Student: The target is a helix-turn-helix protein from Hyphomicrobiales.

Its sequence is: MIAGVGLSEMARGRTSADLQQVDRTESRVEIGRWLKAKREEAGLTQRELAEKVGSLYYTYISQIELGHGKIIPERWERWAEVLEIHPRIFSLKLLEAYEPCAYRLIFGESDK

The starting minibinder is: SDASDDNMSYGMFVMFLMESQGTTDPKVAEDLQEGLVEIVRNPSKIDKHAKALSEIFEISEAVLRRMLEDMIKKHGGSPETVERQVEEALAKAQ

In silico complex, binder last:
């Protein structure tokens, strides 16, 4: 909803780039918090989760939970399995968080 | 290699990766240090570490493999060297 942006958008272009950067960062922070909660509900430490998903670096989990990266899609099914979350539900959550524009284009209309 | 005079030490490598993610968490530095120690003890593990680091830090696996190989060639394969260089780099960042 940016229809009202006029001459200021033409001046420096600062607004749209800043908003895109902030939105991606906030979305990664939010999904990171959700992932942390799910790990804790599963009773797993960060090291245990890292081992179960096959990461050589256990702080990878902490970086994802802080929003400093994302889980690549090839890993989503295994993460869902370890966290005992239905893989479709897990994948939809991550897709919405990591790729909100793609998510809206795919699922923003009716099921048809 | 030609860039050996400004070649990355193990400590600079750790700092480079941490800065790429905007983190100052010392647990990340320790985790990376342990990974480097494992690599210098057994260089046959370079490929799997380069792949893991590429996934975590979103840097090309080929670039990371070359950096790791160059560091081992330049600085050697001693865990003590890795530990010292990482500690020195972290101290300078303070």
């Amino acid at each position: 909803m940016i229809a009202g942006v006029g001459l200021s958008e033409m001046a420096r272009g600062r607004t749209s780039a800043d908003l895109q950067q902030v939105d991606r960062t906030e979305s990664r922070v939010e999904i990171g918090r959700w992932l942390k909660a799910k790990r804790e509900e599963a009773g797993l430490t960060q090291r245990e989760l890292a081992e179960k998903v096959g990461s050589l670096y256990y702080t990878y989990i902490s970086q994802i939970e802080l929003g400093h990266g994302k889980i690549i899609p090839e890993r989503w099914e295994r993460w869902a399995e370890v966290l005992e979350i239905h893989p479709r539900i897990f994948s939809l959550k991550l897709l919405e968080a990591y790729e909100p524009c793609a998510y809206r284009l795919i699922f923003g209309e009716s099921d048809k | 290699s030609d860039a050996s005079d400004d070649n990355m030490s193990y400590g600079m490598f750790v700092m480079f990766l941490m800065e790429s993610q905007g983190t100052t968490d010392p647990k990340v530095a320790e985790d990376l240090q342990e990974g480097l120690v494992e690599i210098v003890r057994n260089p046959s593990k370079i490929d799997k570490h380069a792949k893991a680091l590429s996934e975590i830090f979103e840097i090309s696996e080929a670039v990371l493999r070359r950096m790791l190989e160059d560091m081992i060639k330049k600085h050697g394969g001693s865990p003590e060297t890795v530990e010292r260089q990482v500690e020195e780099a972290l101290a300078k960042a303070q």

Tutor: Every structure and effect we discuss comes from a computed prediction of the interface, not from measurement.

Student: How would you characterise the impact of the binder mutation G35W on the bound state?

Tutor: The bound state is predicted to be strongly destabilised. G35, in the binder's third helix, only grazes target Y57, and with tryptophan there the binder has no reliable placement. There is probably too little room for a large ring.

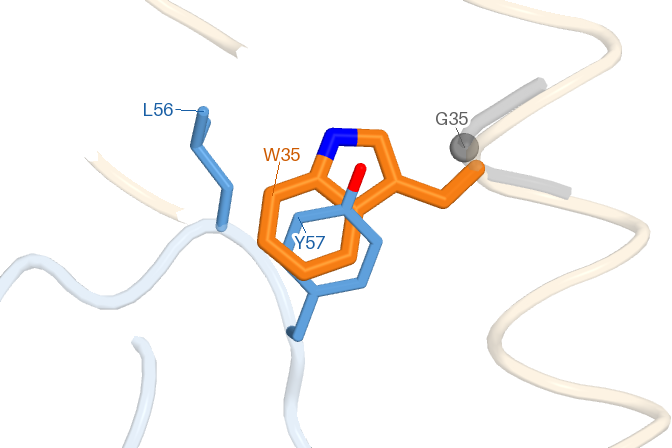
G35W overlaid on the parent pose near target L56 and Y57, with the old residue gray, the new one orange and target residues blue. Throughout, dashed lines are the polar contacts of just the one model drawn; the text counts only contacts that most of the models share.

Student: Would E55L strengthen how the binder grips the target?

Tutor: No, it weakens the predicted grip. E55, in binder helix 4, rests against target I72 and forms a salt bridge with R75. Leucine keeps the I72 contact but cannot pair with arginine. A backbone hydrogen bond appears between binder K27 and target Y58, apparently without making up the loss.

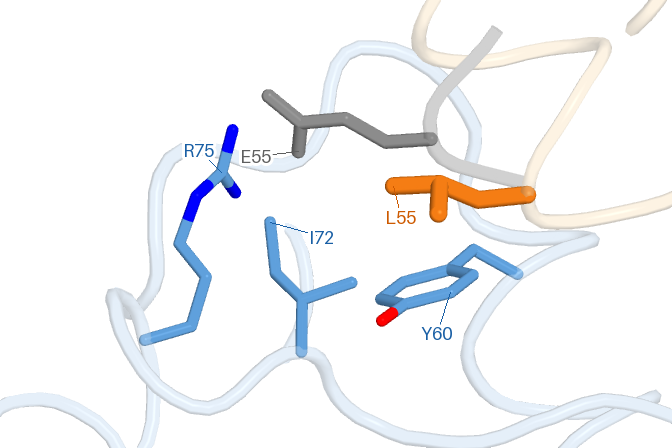
E55L beside target Y60, I72 and R75.

Student: Tell me if D31L with K48M compromises binding.

Tutor: Yes, predicted binding is severely compromised. In helix 3, binder D31 lies against target Y57, Y58 and T59, hydrogen bonding to the backbone of the last two and to the T59 side chain. Binder K48, in helix 4, touches target L56. The variant has no dependable pose. Leucine cannot make those hydrogen bonds, a plausible cause, though K48M may contribute.

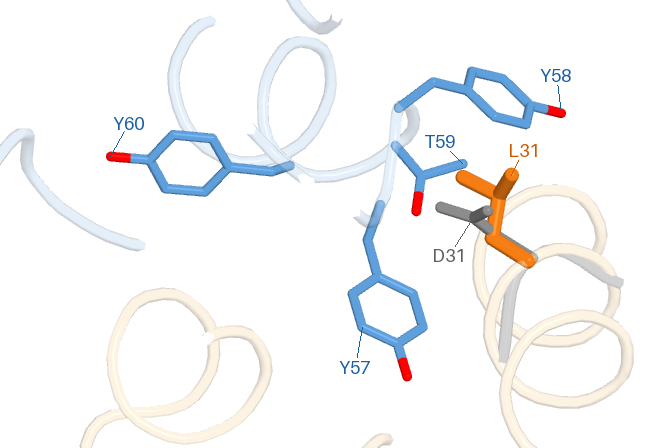
D31L overlaid on the parent pose near target Y57, Y58, T59 and Y60.

Student: What do G35P and E55L together do to the bound state?

Tutor: They greatly destabilise the modelled complex. The binder sits differently: position 35 loses its light touch on target Y57, and L55 meets target L19 instead of I72 and R75. E55L is already unfavourable alone, and proline may add to that by distorting helix 3.

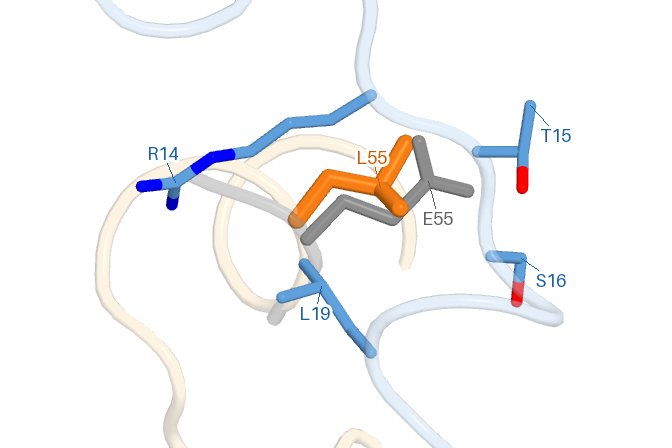
E55L near target R14, T15, S16 and L19, with the parent overlaid on the variant's pose.

Student: Would L32K tighten the binder's hold?

Tutor: No, the hold is predicted to be far weaker. L32, in binder helix 3, packs against target Y57, and the lysine variant finds no convincing pose. A charged group is probably hard to accommodate where leucine covers an aromatic ring.

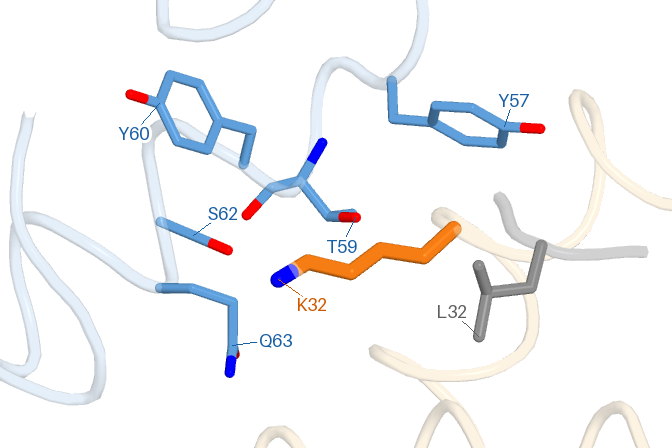
L32K overlaid on the parent pose near target Y57, T59, Y60, S62 and Q63.

Student: Tell me whether Q21M with D31V harms binding.

Tutor: Yes, computed binding suffers badly. Q21, in binder helix 2, normally rests on target H68, but no placement of this variant can be trusted. Valine cannot supply the side-chain hydrogen bonds of binder D31, which seems the likelier problem, although the two mutations aren't separated.

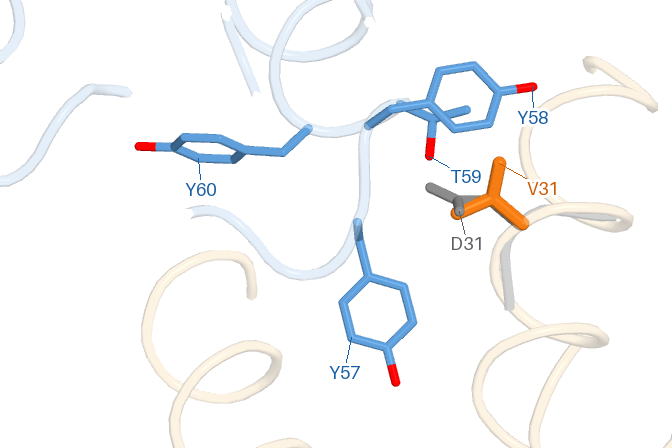
D31V overlaid on the parent pose near target Y57, Y58, T59 and Y60.

Student: How would you describe the effect of D31N on the bound state?

Tutor: It is destabilised in the prediction. The pose shifts, yet asparagine keeps the same packing and the hydrogen bonds to target Y58 and T59, so the contacts alone don't explain it. Charge might. Those residues begin a target helix, where exposed backbone NH groups generally favour a negative carboxylate over a neutral amide.

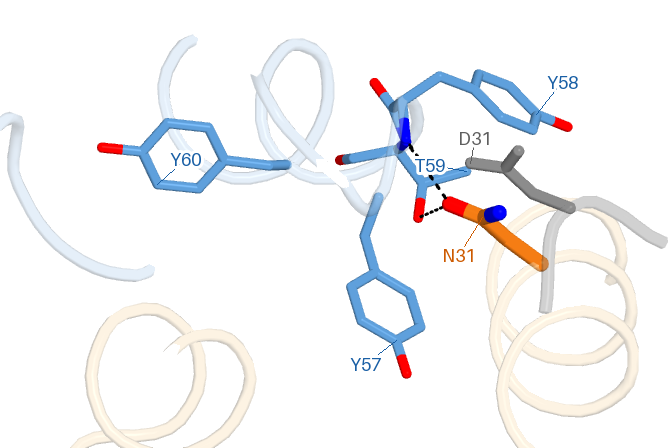
D31N beside target Y57, Y58, T59 and Y60.

Student: Would D31T strengthen the grip?

Tutor: No, the modelled grip weakens. The binder adopts another pose, in which T31 merely brushes target L7 and its hydrogen bonds to Y58 and T59 are gone. Threonine is polar, but its short, uncharged side chain seems a poor substitute for a carboxylate.

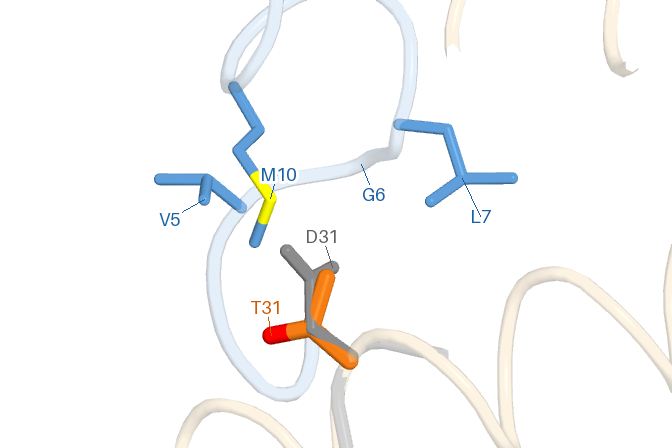
D31T near target V5, G6, L7 and M10, with the parent overlaid on the variant's pose.

Student: Tell me if D6E with D31E compromises binding.

Tutor: It doesn't; it strengthens predicted binding, and this variant becomes the parent sequence. Binder position 6, in helix 1, has no lasting target contact before or after. E31 keeps the hydrogen bonds to target Y58 and T59, though it stops packing against T59 as the pose shifts. Glutamate may present the same charge at a more comfortable reach, but a contribution from D6E can't be excluded.

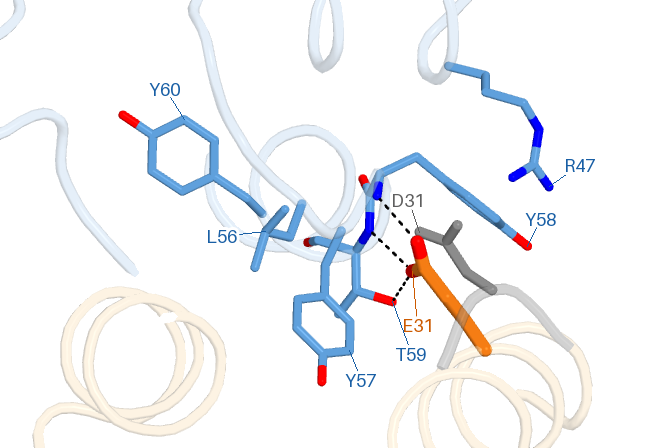
D31E among target R47, L56, Y57, Y58, T59 and Y60.

Student: What is the impact of K48S on the bound state?

Tutor: The computed bound state is less stable. Lysine and serine both just skim target L56 here, but the pose moves. Binder V28 gains contact with target Q63, and binder E31 with T59, while binder E55 stops packing against target Y60 and R75. The longer lysine may help position helix 4 indirectly.

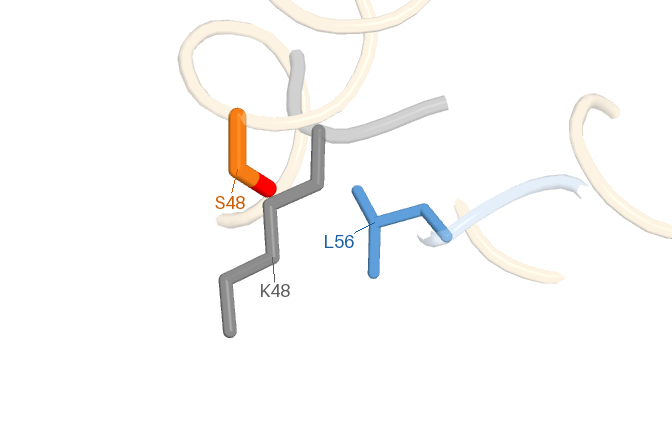
K48S beside target L56.

Student: Would E55N improve the binder's grip?

Tutor: No, the expected grip is much weaker. In the parent sequence, E55 lies against target Y60, I72 and R75 and forms the salt bridge with R75. With asparagine, no clear pose emerges. Like leucine, it removes the charge, and it also offers less nonpolar surface for I72, so both features may matter.

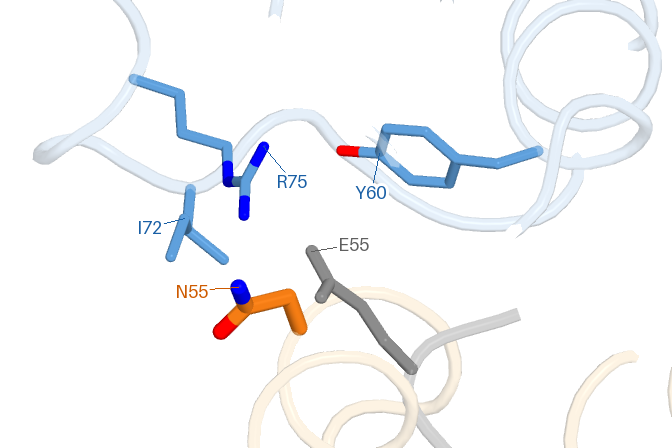
E55N beside target Y60, I72 and R75.

Student: Tell me whether I56M undermines binding.

Tutor: It doesn't; predicted binding improves, and I56M joins the parent sequence. I56, in binder helix 4, touches target Y57, Y60 and Q63. Methionine keeps both tyrosines and reaches T59 instead of Q63, perhaps because a flexible, unbranched chain fits better against the rings. The pose shifts, bringing binder V28 onto target Q63 and binder E31 onto T59. There are possible costs too: binder K51 approaches the similarly charged target R75, and binder E55 loses its packing on R75 while keeping the salt bridge.

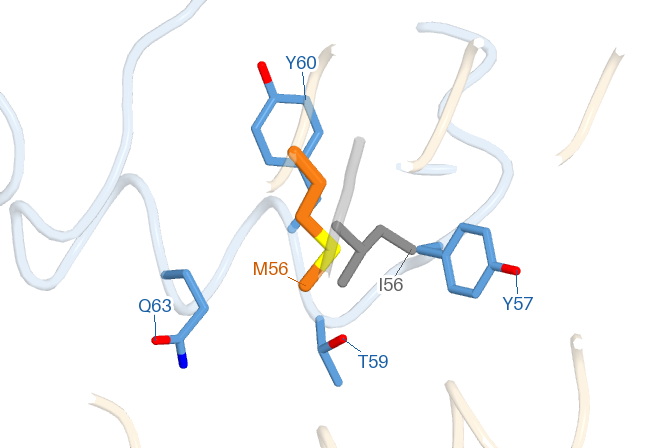
I56M among target Y57, T59, Y60 and Q63.

Student: How would you characterise the bound state with F57L and E58F?

Tutor: It is heavily destabilised in the prediction. Binder position 57, at the end of helix 4, makes no stable target contact either way. In the following loop, E58F trades a salt bridge with target R28 for packing on K70 and I72. Binder E55 also loses its packing on target Y60, and binder M56 on T59. The new ring may crowd the site, or F57 may support the binder's own fold; this pair can't distinguish the two.

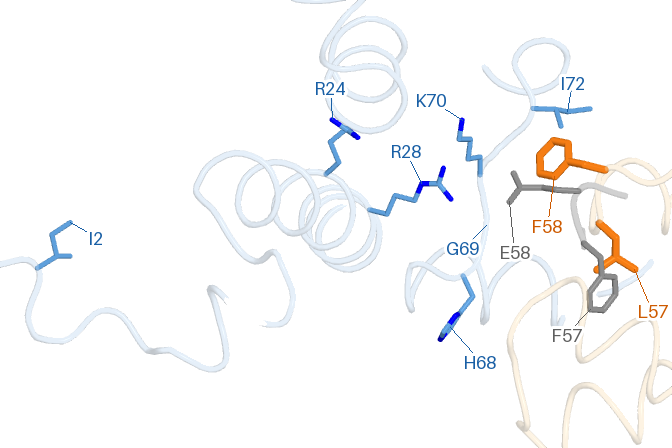
E58F and F57L near target R24, R28, H68, G69, K70 and I72.

Student: Would E58L alone strengthen the grip?

Tutor: No, predicted binding stays roughly where it was, so the parent sequence keeps E58. Leucine gives up the salt bridge with target R28 and settles against G69 and K70, while binder E55 stops packing on target Y60. Either the bridge adds little or the new packing offsets its loss.

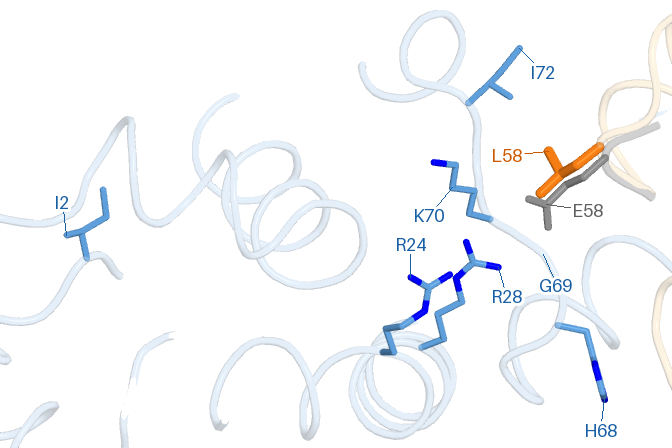
E58L near target R24, R28, H68, G69, K70 and I72.

Student: Tell me if M8L with V40I compromises binding.

Tutor: No, modelled binding is intact and about the same, and neither mutation is kept. Binder position 8 is in a loop and position 40 is in helix 3. Neither engages the target consistently before or after, which fits the lack of effect.

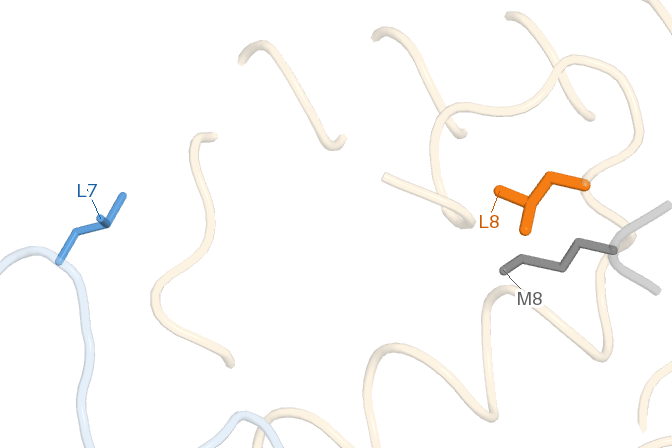
M8L with target L7.

Student: How does L32F affect the bound state?

Tutor: It is predicted to be sharply destabilised. Phenylalanine still touches target Y57, and binder E55 loses its packing on target Y60. That loss is tolerated with E58L, so the contacts don't explain such a drop. Together with L32K, it suggests that position 32 needs a nonpolar side chain of about leucine's size.

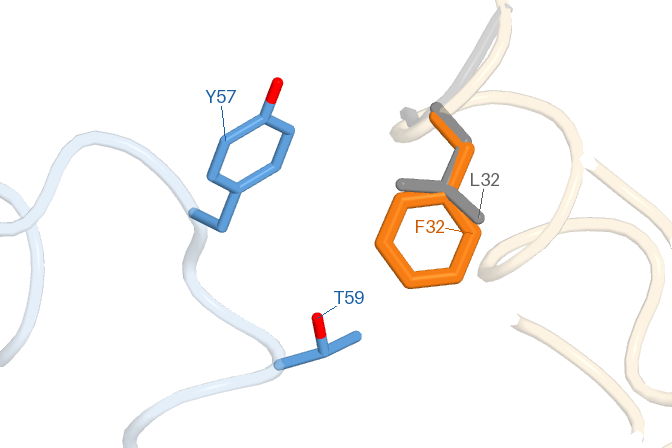
L32F near target Y57 and T59, with the parent overlaid on the variant's pose.

Student: Would A3W give the binder a firmer hold?

Tutor: No, computed binding hardly changes, and the parent sequence stays. A3, in binder helix 1, has no regular contact with the target. Tryptophan only brushes target L7 in a shifted pose, probably burying too little surface to help.

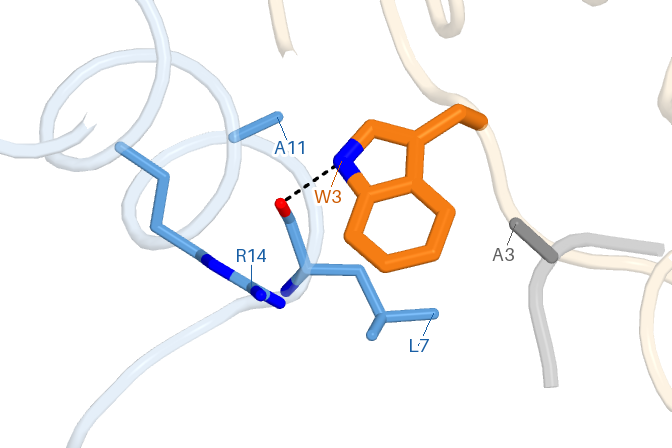
A3W near target L7, A11 and R14, with the parent overlaid on the variant's pose.

Student: Tell me whether E31T compromises binding.

Tutor: Yes, predicted binding is badly compromised. Binder E31 packs against target Y57, Y58 and T59 and hydrogen bonds to the last two, whereas the threonine variant has no reliable pose. As with D31T, lost charge and reach are the likely reasons.

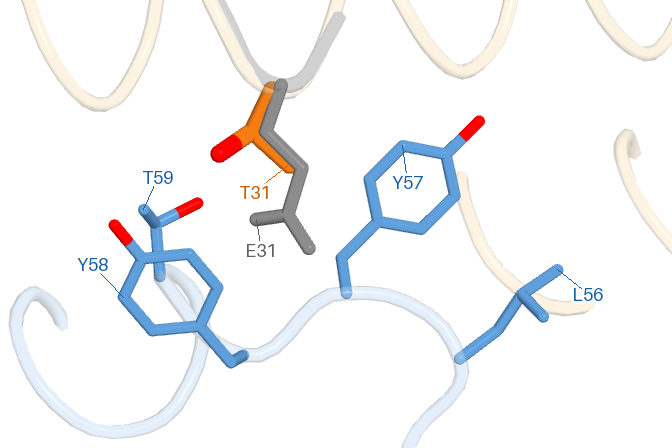
E31T overlaid on the parent pose near target L56, Y57, Y58 and T59.

Student: Which design comes out best overall?

Tutor: The one carrying D6E, D31E and I56M. It is predicted to bind far better than the starting design, with a confidently modelled interface.

Its sequence is: SDASDENMSYGMFVMFLMESQGTTDPKVAEELQEGLVEIVRNPSKIDKHAKALSEMFEISEAVLRRMLEDMIKKHGGSPETVERQVEEALAKAQ

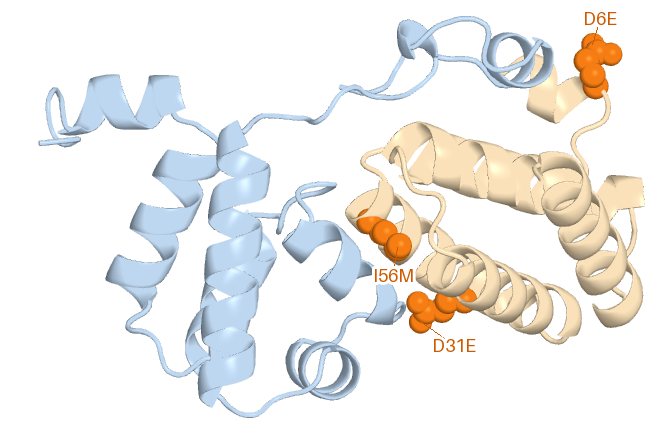
The whole final complex, with the target pale blue, the binder pale orange and side chains that differ from the start as orange spheres.

Student: What does this target want from a binder?

Tutor: The predictions favour a carboxylate at binder position 31, hydrogen bonded to target Y58 and T59 at the start of their helix. The best design uses glutamate, though that arrives together with D6E. They also favour close nonpolar packing around target Y57, with leucine at binder position 32 and methionine at 56, which also meets target T59 and Y60. At binder position 55 they prefer glutamate, lying against target I72 and pairing with R75.

In the model, binder H49, A52 and L53 complete the surroundings of target Y57, while binder Q21, T23 and V28 meet target Q63, but none of these is varied alone. Lysine does better than serine at binder position 48, and position 58 accepts glutamate or leucine.

The changes the predictions argue against in the binder are uncharged residues at 31 or 55, lysine or an aromatic ring at 32, a bulky residue at 35, and the pairs G35P with E55L and F57L with E58F.